The chemical problem at this site is a mixed surface. The target, a Hymenobacter protein annotated as a viral A-type inclusion protein (possibly one domain of it), presents helices on which methionines, leucines and aromatic rings lie among charged and polar side chains. A binder has to cover the greasy parts without leaving nearby polar groups buried and unpartnered.

Target sequence: MFTFRPSLLLAVGCAALVAACGSGPTEQQQVEAAEKAVLASHDTLMAQMGQLYDLRQKLQKSPGPDTVLAGRQRRNLLQADAAMMGWMHQYRKPADSVAAAAKLRYFAGQQQKIDSVGRLMRQNLDSAKLVLQLAAPSSNAPAQ

The starting design, a 64-residue helical minibinder: DKEGKYRHFFKGYKKDGKDFIKYLGNFIIEYNPSAVPKVKEILESDLSDEEILEKLMELMDEIF

Backbone model:
Amino acid sequence: MFTFRPSLLLAVGCAALVAACGSGPTEQQQVEAAEKAVLASHDTLMAQMGQLYDLRQKLQKSPGPDTVLAGRQRRNLLQADAAMMGWMHQYRKPADSVAAAAKLRYFAGQQQKIDSVGRLMRQNLDSAKLVLQLAAPSSNAPAQ
Amino acid sequence: DKEGKYRHFFKGYKKDGKDFIKYLGNFIIEYNPSAVPKVKEILESDLSDEEILEKLMELMDEIF
Repeated sequence: MFTFRPSLLLAVGCAALVAACGSGPTEQQQVEAAEKAVLASHDTLMAQMGQLYDLRQKLQKSPGPDTVLAGRQRRNLLQADAAMMGWMHQYRKPADSVAAAAKLRYFAGQQQKIDSVGRLMRQNLDSAKLVLQLAAPSSNAPAQ
Repeated sequence: DKEGKYRHFFKGYKKDGKDFIKYLGNFIIEYNPSAVPKVKEILESDLSDEEILEKLMELMDEIF
């Protein structure tokens, strides 16, 4: 019968794991997680900013038959870009001396703001792709 | 003054090989064409990239 002496060592390890599971995140760990979440949202949107520019350029070059619609969509893409730029302009990393509770409130507010920017960017990226599909030569054909 | 207040944003943008300073300058000009002389002055300065970026972001106070 294999009754390993290591089994008693594993039982000691299990007790240590139970003790570790009894502690929740520290206030500093909560601040770090909130900051990382805000910056992760920012980095996701930053990666999409090139599309805001590229779709404006495509709509300018290939507006299709409805130039009013294409023009309005280009302006809306620019306003979405401005919303992202505005967020970056007002965001400040809190100083180390700021109390943790104040930092948590700040990051919660910033998370709500960047999520709002993200919705605006998504709406206009999706709308611009549809307008470009309408502008494509194969989609303008009823005319005759 | 050890670090600009915007520098933590810029690491991700360089991943695609585009210069965020150029993107920001083009955005400012597109959004407010009257800013062309100021954007050119900043971009043609002898300042470091971080200082240029800070000046462009400060210029946005005039357009928002």

All structures and effects on binding here are computed estimates, and none is measured. Each candidate carries substitutions in the binder and is compared with the reference, the best design up to that point, initially the starting design.

Would F27W/E30D help or hurt the interaction with the target?

Result: Hurt, and badly, in the prediction. Both positions lie in binder helix 2. W27 keeps the phenylalanine's contacts with target L78, D81, A82 and M85 and adds a hydrogen bond to the L78 backbone. The shorter D30 retains the salt bridge to target R56 but no longer reaches L78. Binder F20, Y31 and F64 also lose packing, so the larger ring may be unsettling its neighbours.

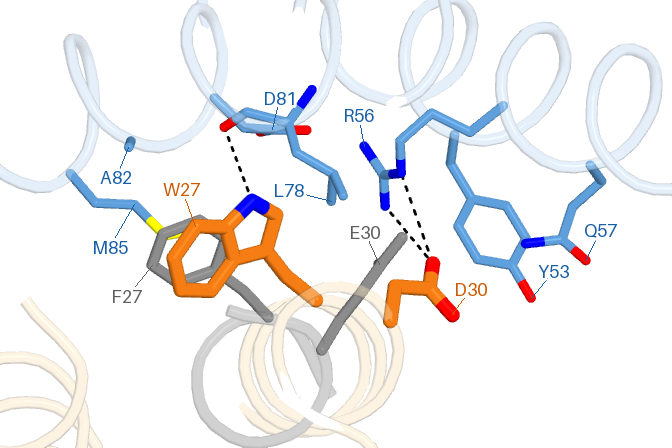
F27W/E30D near target R56, L78, D81, A82 and M85, with old side chains gray, new ones orange and target residues blue. Throughout, dashed lines are the polar contacts of just the one model drawn; the text counts only contacts that most of the models share.

In which direction does Y6F/F27L shift affinity for the target?

Result: Neither; predicted affinity is about unchanged. Binder Y6, in helix 1, only grazes the target, and F6 has no lasting contact. L27 holds only target D81 from the patch that phenylalanine covers. New contacts elsewhere, including a salt bridge from binder E30 to target R74, may offset the loss. The starting design remains the reference.

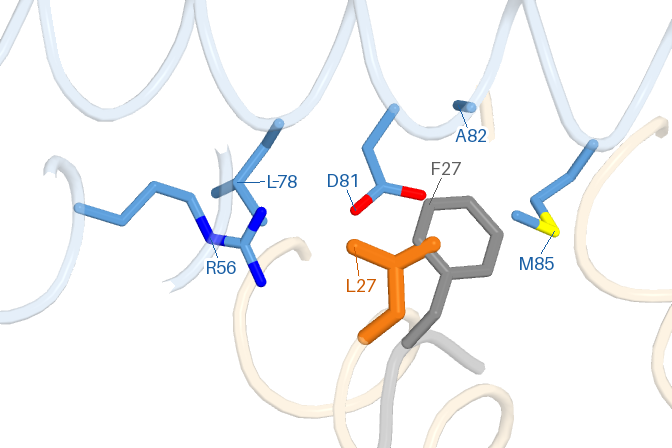
F27L beside target L78, D81, A82 and M85.

With budget only for variants that improve binding, does Y23R/M60P qualify?

Result: It doesn't; predicted binding goes down. Binder Y23, in helix 2, packs against target M49, Y53, D81 and M85 and hydrogen-bonds to D81 and the M49 backbone. Arginine could in principle pair with D81, but here it just skims the surface. In helix 4, P60 gives up methionine's packing against target M85 and H89, and proline also tends to distort helices. The binder shifts, and either substitution could be responsible.

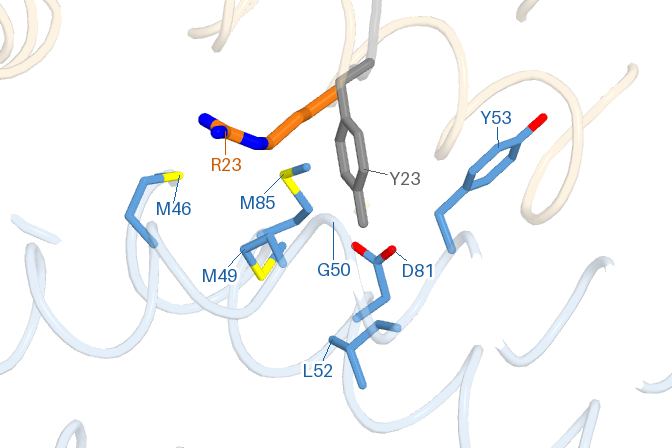
Y23R among target M49, Y53, D81 and M85.

Does H8F/F9Y help or hurt the interaction?

Result: It helps, according to the prediction. In binder helix 1, H8 rests only on target Y91, whereas F8 lies against L39, H42, W87, M88 and Y91, a largely nonpolar cluster suited to a phenyl ring. Position 8 thus takes over much of what F9 covered, while Y9 keeps target M88 and hydrogen-bonds to H89. Binder K11 also gains a salt bridge to target D43. The credit belongs to the pair, which is carried forward in the new reference.

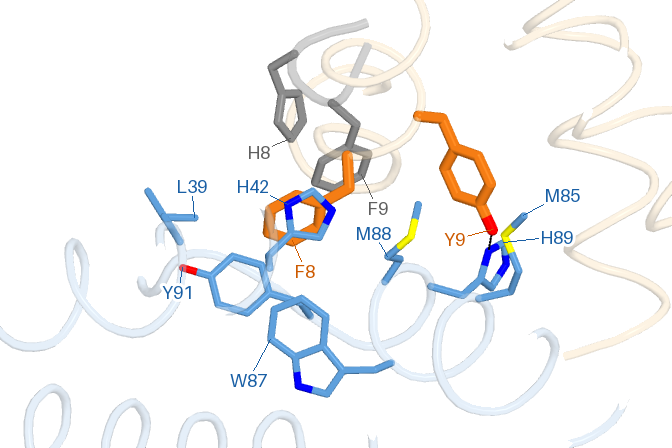
H8F/F9Y near target L39, H42, W87, M88, H89 and Y91, with the old binder superimposed on the new pose.

Which way does L24F/E30Q/M60L move affinity?

Result: Downward; affinity is expected to drop. In binder helix 2, F24 touches target M85 just as leucine does, so the added bulk finds no new partner. Q30 exchanges the salt bridge to target R56 for neutral hydrogen bonds to R56 and Q57. L60 contacts target H89 in place of M85. The lost charge pair and the reduced cover of M85 are both plausible costs.

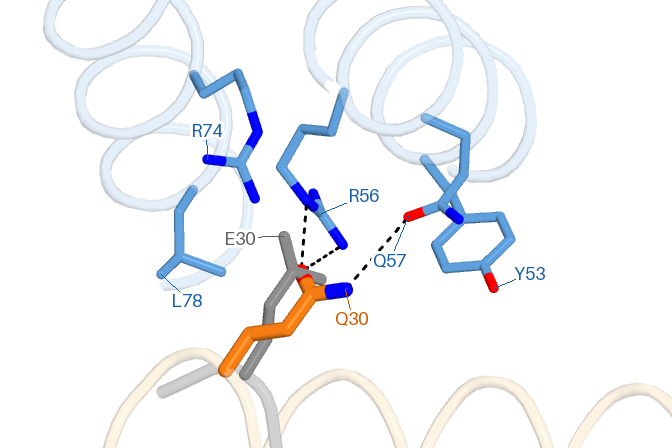
E30Q near target R56, Q57 and L78.

If only better binders are worth making, does G4K/A35L/E54I qualify?

Result: It qualifies; predicted binding goes up. The substitutions fall in binder helices 1, 3 and 4, and none of the new side chains holds a contact with the target. The gains appear in a binder loop: K11 packs against target D43, G12 makes a backbone-to-backbone hydrogen bond with A47, and Y13 lies on M46. The effect is presumably indirect, perhaps through a steadier helix 1 once glycine is replaced, but the contacts do not reveal the cause. All three substitutions join H8F/F9Y in the reference.

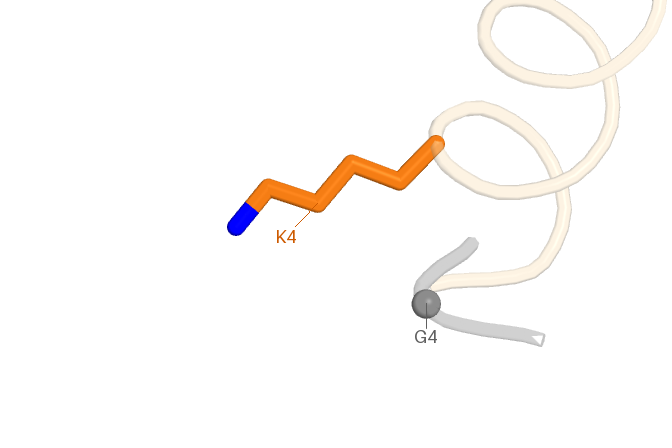
G4K, with the old binder superimposed on the new pose and no target residue near enough to draw.

Would K11R/N26S/M57L help or hurt?

Result: Hurt; the predicted loss is large. The binder adopts a different pose, in which R11 lacks lysine's salt bridge to target D43. S26, in helix 2, loses asparagine's faint touch on target Y53. Position 57, in helix 4, moves from target M88 and H89 to D81, A82 and M85. With the whole interface rearranged, no single substitution can be blamed.

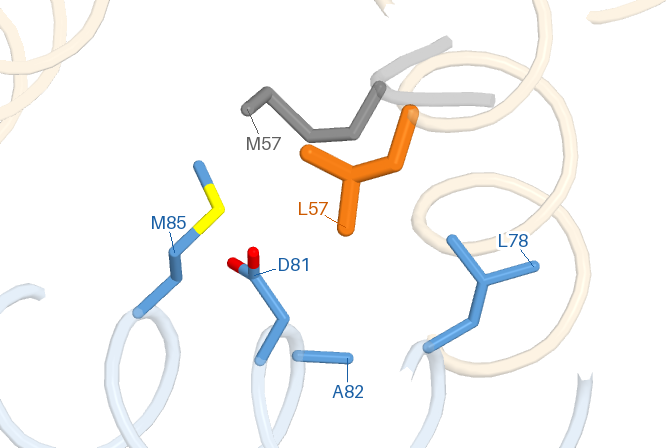
M57L near target D81, A82 and M85, with the old binder superimposed on the new pose.

In which direction does Y23E/N26S shift affinity?

Result: Steeply downward in the prediction, with no reliable bound arrangement. New contacts therefore cannot be read. The binder gives up the Y23 ring that covers target M49, Y53 and M85, and in the old pose a glutamate would sit near the like charge of target D81. That is a reasonable explanation, though N26S may contribute too.

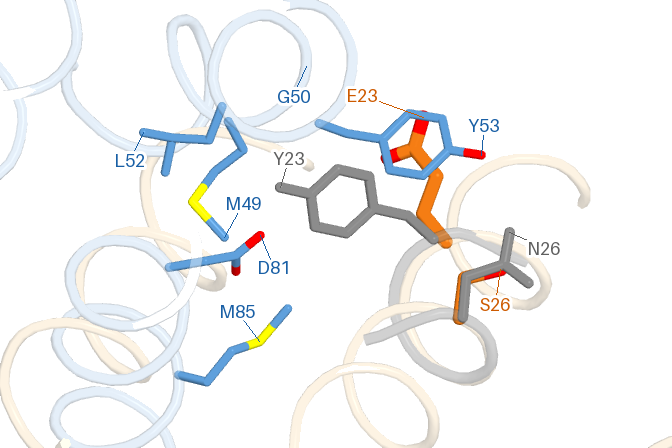
Y23E/N26S near target M49, Y53, D81 and M85, with the variant placed in the reference pose.

On a budget reserved for improvements, does L24W/N26Y/F64Y qualify?

Result: It doesn't; modelled binding falls sharply. Binder W24 still meets only target M85, and Y26 gains packing against Y53. At the binder's C-terminus, Y64 hydrogen-bonds to the target A82 backbone but loses phenylalanine's contacts with M85 and H89. The pose shifts, and binder G12 and Y13 release target A47, M46 and M49. The local gains seem to come at the expense of the overall fit.

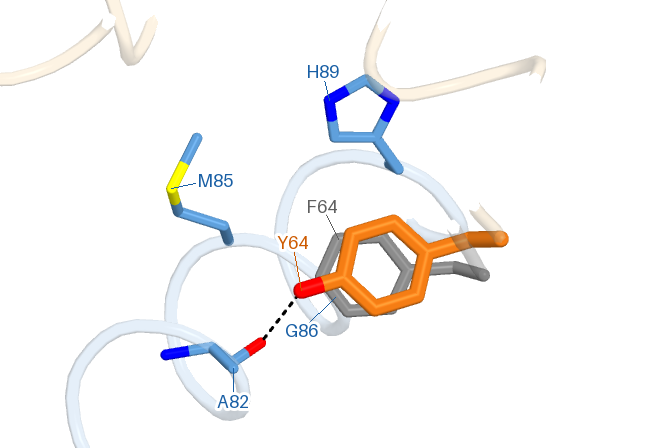
F64Y beside target A82, M85, G86 and H89.

Would Y6V/K11R help or hurt the interaction?

Result: Neither, really, as predicted. Binder position 6 stays clear of the target with either side chain. R11 preserves the salt bridge to target D43 and extends along L39 and H42, so arginine can do lysine's job in this combination. Binder K5 gains hydrogen bonds to the target backbone, while F20, M57 and M60 each lose some packing. The reference is unchanged.

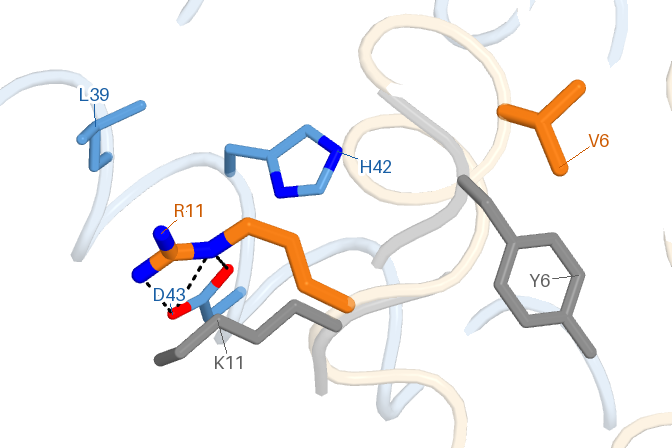
Y6V/K11R, with target L39, H42 and D43.

Which way does N26S/I52K move affinity?

Result: Far downward in the prediction, and the complex has no trustworthy pose. Binder N26 merely brushes target Y53, and I52, in helix 4, has no lasting target contact, so the interface does not explain this. Damage to the binder's own fold is possible, since lysine replaces a hydrophobic residue and serine is a modest helix former.

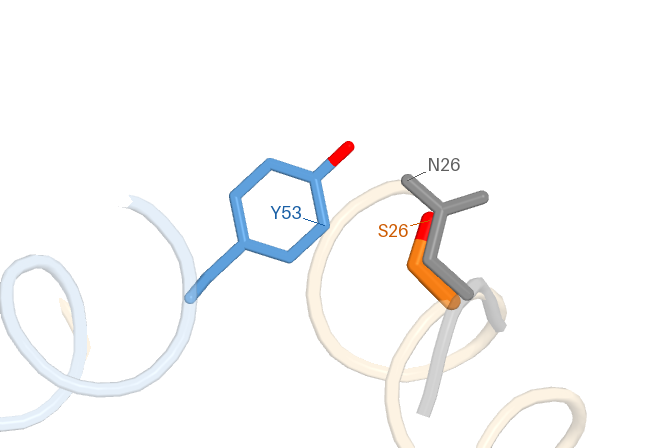
N26S near target Y53, with the variant placed in the reference pose.

If the budget covers only gains in binding, does K11R/N26S qualify?

Result: It doesn't; predicted binding drops heavily, and the binder's placement is uncertain. Because R11 keeps the salt bridge to target D43 when paired with Y6V, suspicion falls on N26S, whose carriers so far all fare poorly. Serine is not tested alone, however, and asparagine's slight contact with target Y53 hardly accounts for such a loss.

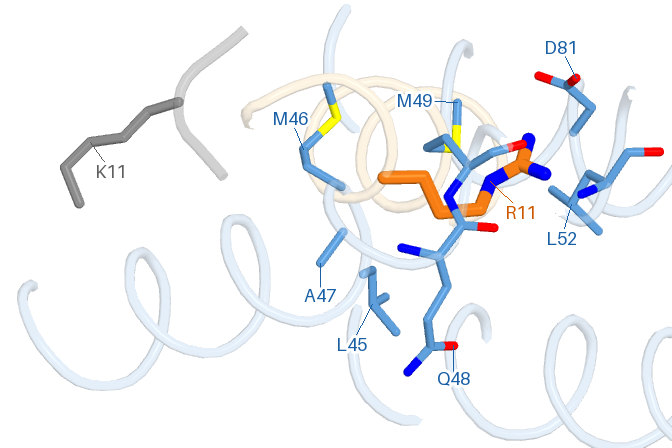
K11R near target M46, A47 and M49, with the variant placed in the reference pose.

Does K11R/M60I help or hurt?

Result: It hurts greatly in the prediction, with no dependable pose. Binder M60 lies against target M85 and H89 in the reference, and a stiff, beta-branched isoleucine may fit there less well and weaken helix 4. This candidate also loses its pose without N26S, so K11R, despite keeping the charge that pairs with target D43, cannot be assumed harmless in every combination.

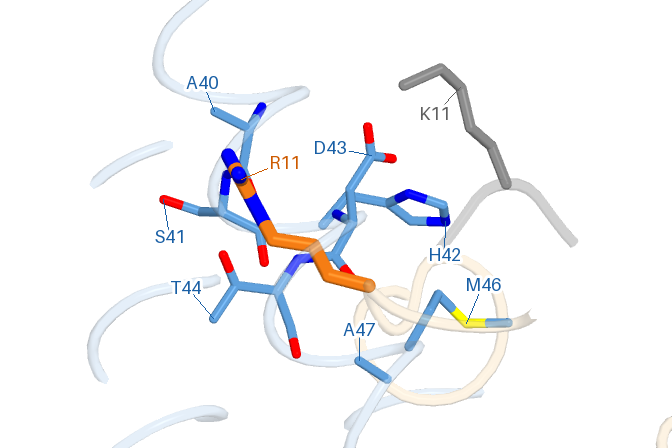
K11R near target H42, D43 and M46, with the variant placed in the reference pose.

In which direction does K11P/F20L/F27A shift affinity?

Result: Downward; predicted affinity drops by a wide margin. Binder P11 touches target M46 and A47 but has no charge to offer D43. In helix 2, L20 keeps target M46 and loses M85, while A27 is too small to cover the patch from L78 to M85. The binder shifts, and its F8 and G12 lose contacts as well. Removing a salt bridge and two rings probably leaves too little to hold the pose.

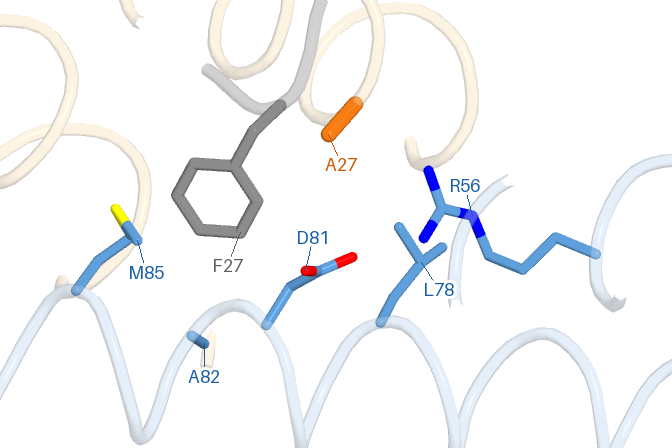
F27A beside target L78, D81, A82 and M85.

With funds only for stronger binders, does K14A/F20Y/F64Y qualify?

Result: It doesn't; computed binding is much weaker. In the binder loop, A14 loses lysine's contact with target A47. Y20 leaves target M46 for M88 while keeping M85, and Y64 again trades packing for a hydrogen bond to the A82 backbone. The pose moves, and binder K11, G12 and Y13 lose contacts. Added hydroxyls may be awkward on this methionine-rich surface, though K14A could also matter.

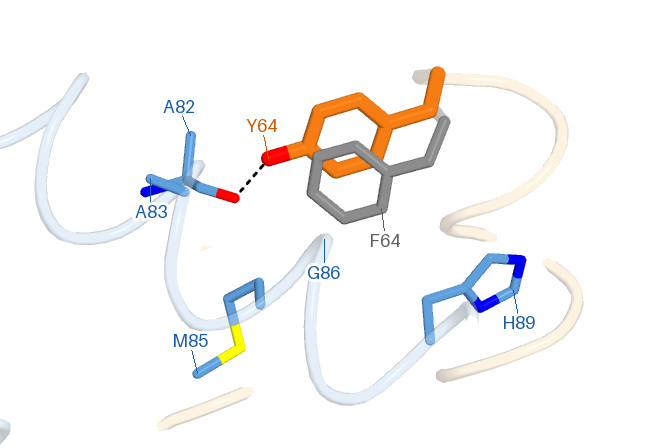
F64Y beside target A82, M85, G86 and H89.

Would F8M/F27M help or hurt?

Result: Hurt, severely, in the prediction. Binder M8 keeps target L39, H42 and Y91 and even adds W87 and M88, but M27 retains only M85. The binder loop loses contacts with target D43, M46 and A47, and binder R7 approaches the like charge of target K93. Flexible methionines may locate the binder less firmly than rigid rings, even where they touch more.

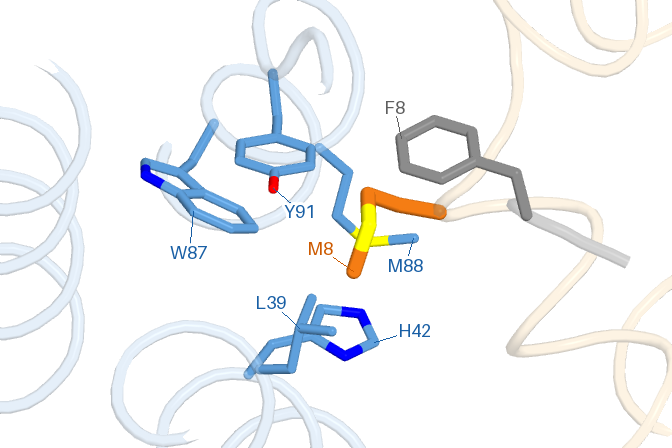
F8M among target L39, H42, W87, M88 and Y91, with the old binder superimposed on the new pose.

Which way does F20L/L24A/E30D move affinity?

Result: Downward; a large drop is expected. All three side chains in binder helix 2 shrink. L20 and A24 lose their hold on the target, withdrawing cover from M46 and M85, and binder Y23 loses its hydrogen bond to the target M49 backbone. D30 keeps both target R56 and L78, which points to the missing hydrophobic bulk as the likelier cause.

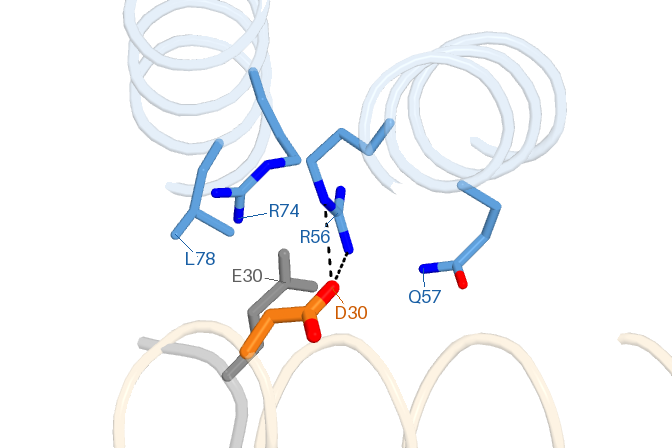
E30D near target R56 and L78.

If only improved binding earns a place in the budget, does K14R/F27R qualify?

Result: It doesn't; predicted binding falls a long way. Binder R14 loses the contact with target A47. R27 forms a salt bridge to target D81 and packs against Y53, but it abandons L78, A82 and M85 and sits near the positive R56. Binder G12 and F20 also lose their grip. The new charge pair appears a poor exchange for nonpolar packing.

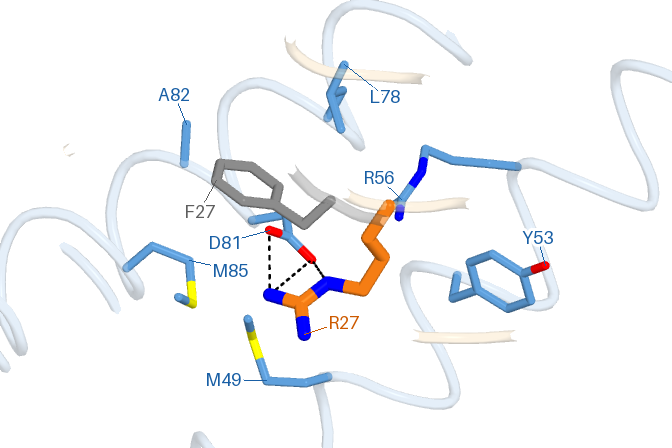
F27R among target Y53, R56, L78, D81 and M85.

The best design overall is the reference carrying G4K/H8F/F9Y/A35L/E54I. It is predicted to bind far better than the starting design, and its interface is modelled with confidence.

Final sequence: DKEKKYRFYFKGYKKDGKDFIKYLGNFIIEYNPSLVPKVKEILESDLSDEEILIKLMELMDEIF

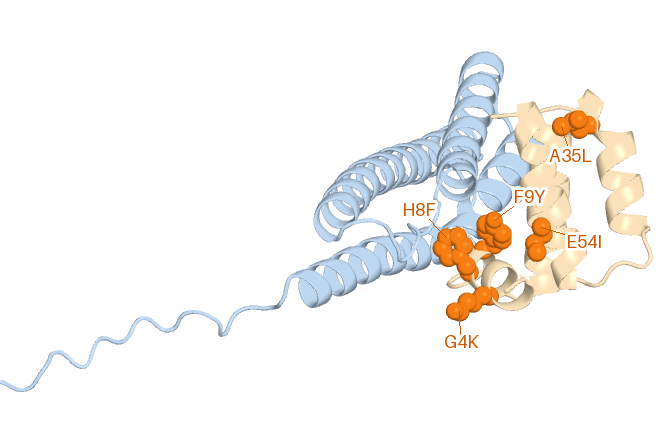
The final complex, with the target pale blue, the binder pale orange and the side chains that differ from the start as orange spheres.

The predictions favor a binder that wraps target M85 and its neighbours in hydrophobic side chains. Binder F20, L24 and F27 supply this from helix 2, with Y31 beside them on target L78 and A82, while M57, M60 and F64 continue the cover toward M88 and H89. Binder position 23 suits tyrosine, which both packs and hydrogen-bonds to target D81 and the M49 backbone. Position 8 suits phenylalanine, introduced together with Y9, against target L39, H42 and Y91.

Around this core, the favored polar partners are a positive side chain at binder position 11 for target D43, glutamate at 30 for R56, and D61 for H89. The binder loop from G12 to K14 should stay seated on target M46, A47 and M49, a fit that distant substitutions can apparently improve.

The predictions discourage charges at binder positions 23 and 27, shrinking several core side chains at once, extra bulk at 24 or 27, tyrosine at 64, and replacing N26 or M60. Leucine at 27 is tolerated in one combination, without gain. Since every candidate combines substitutions, these warnings are inferences, but they share a lesson: a new hydrogen bond or salt bridge seems worth little here when it costs the surrounding packing.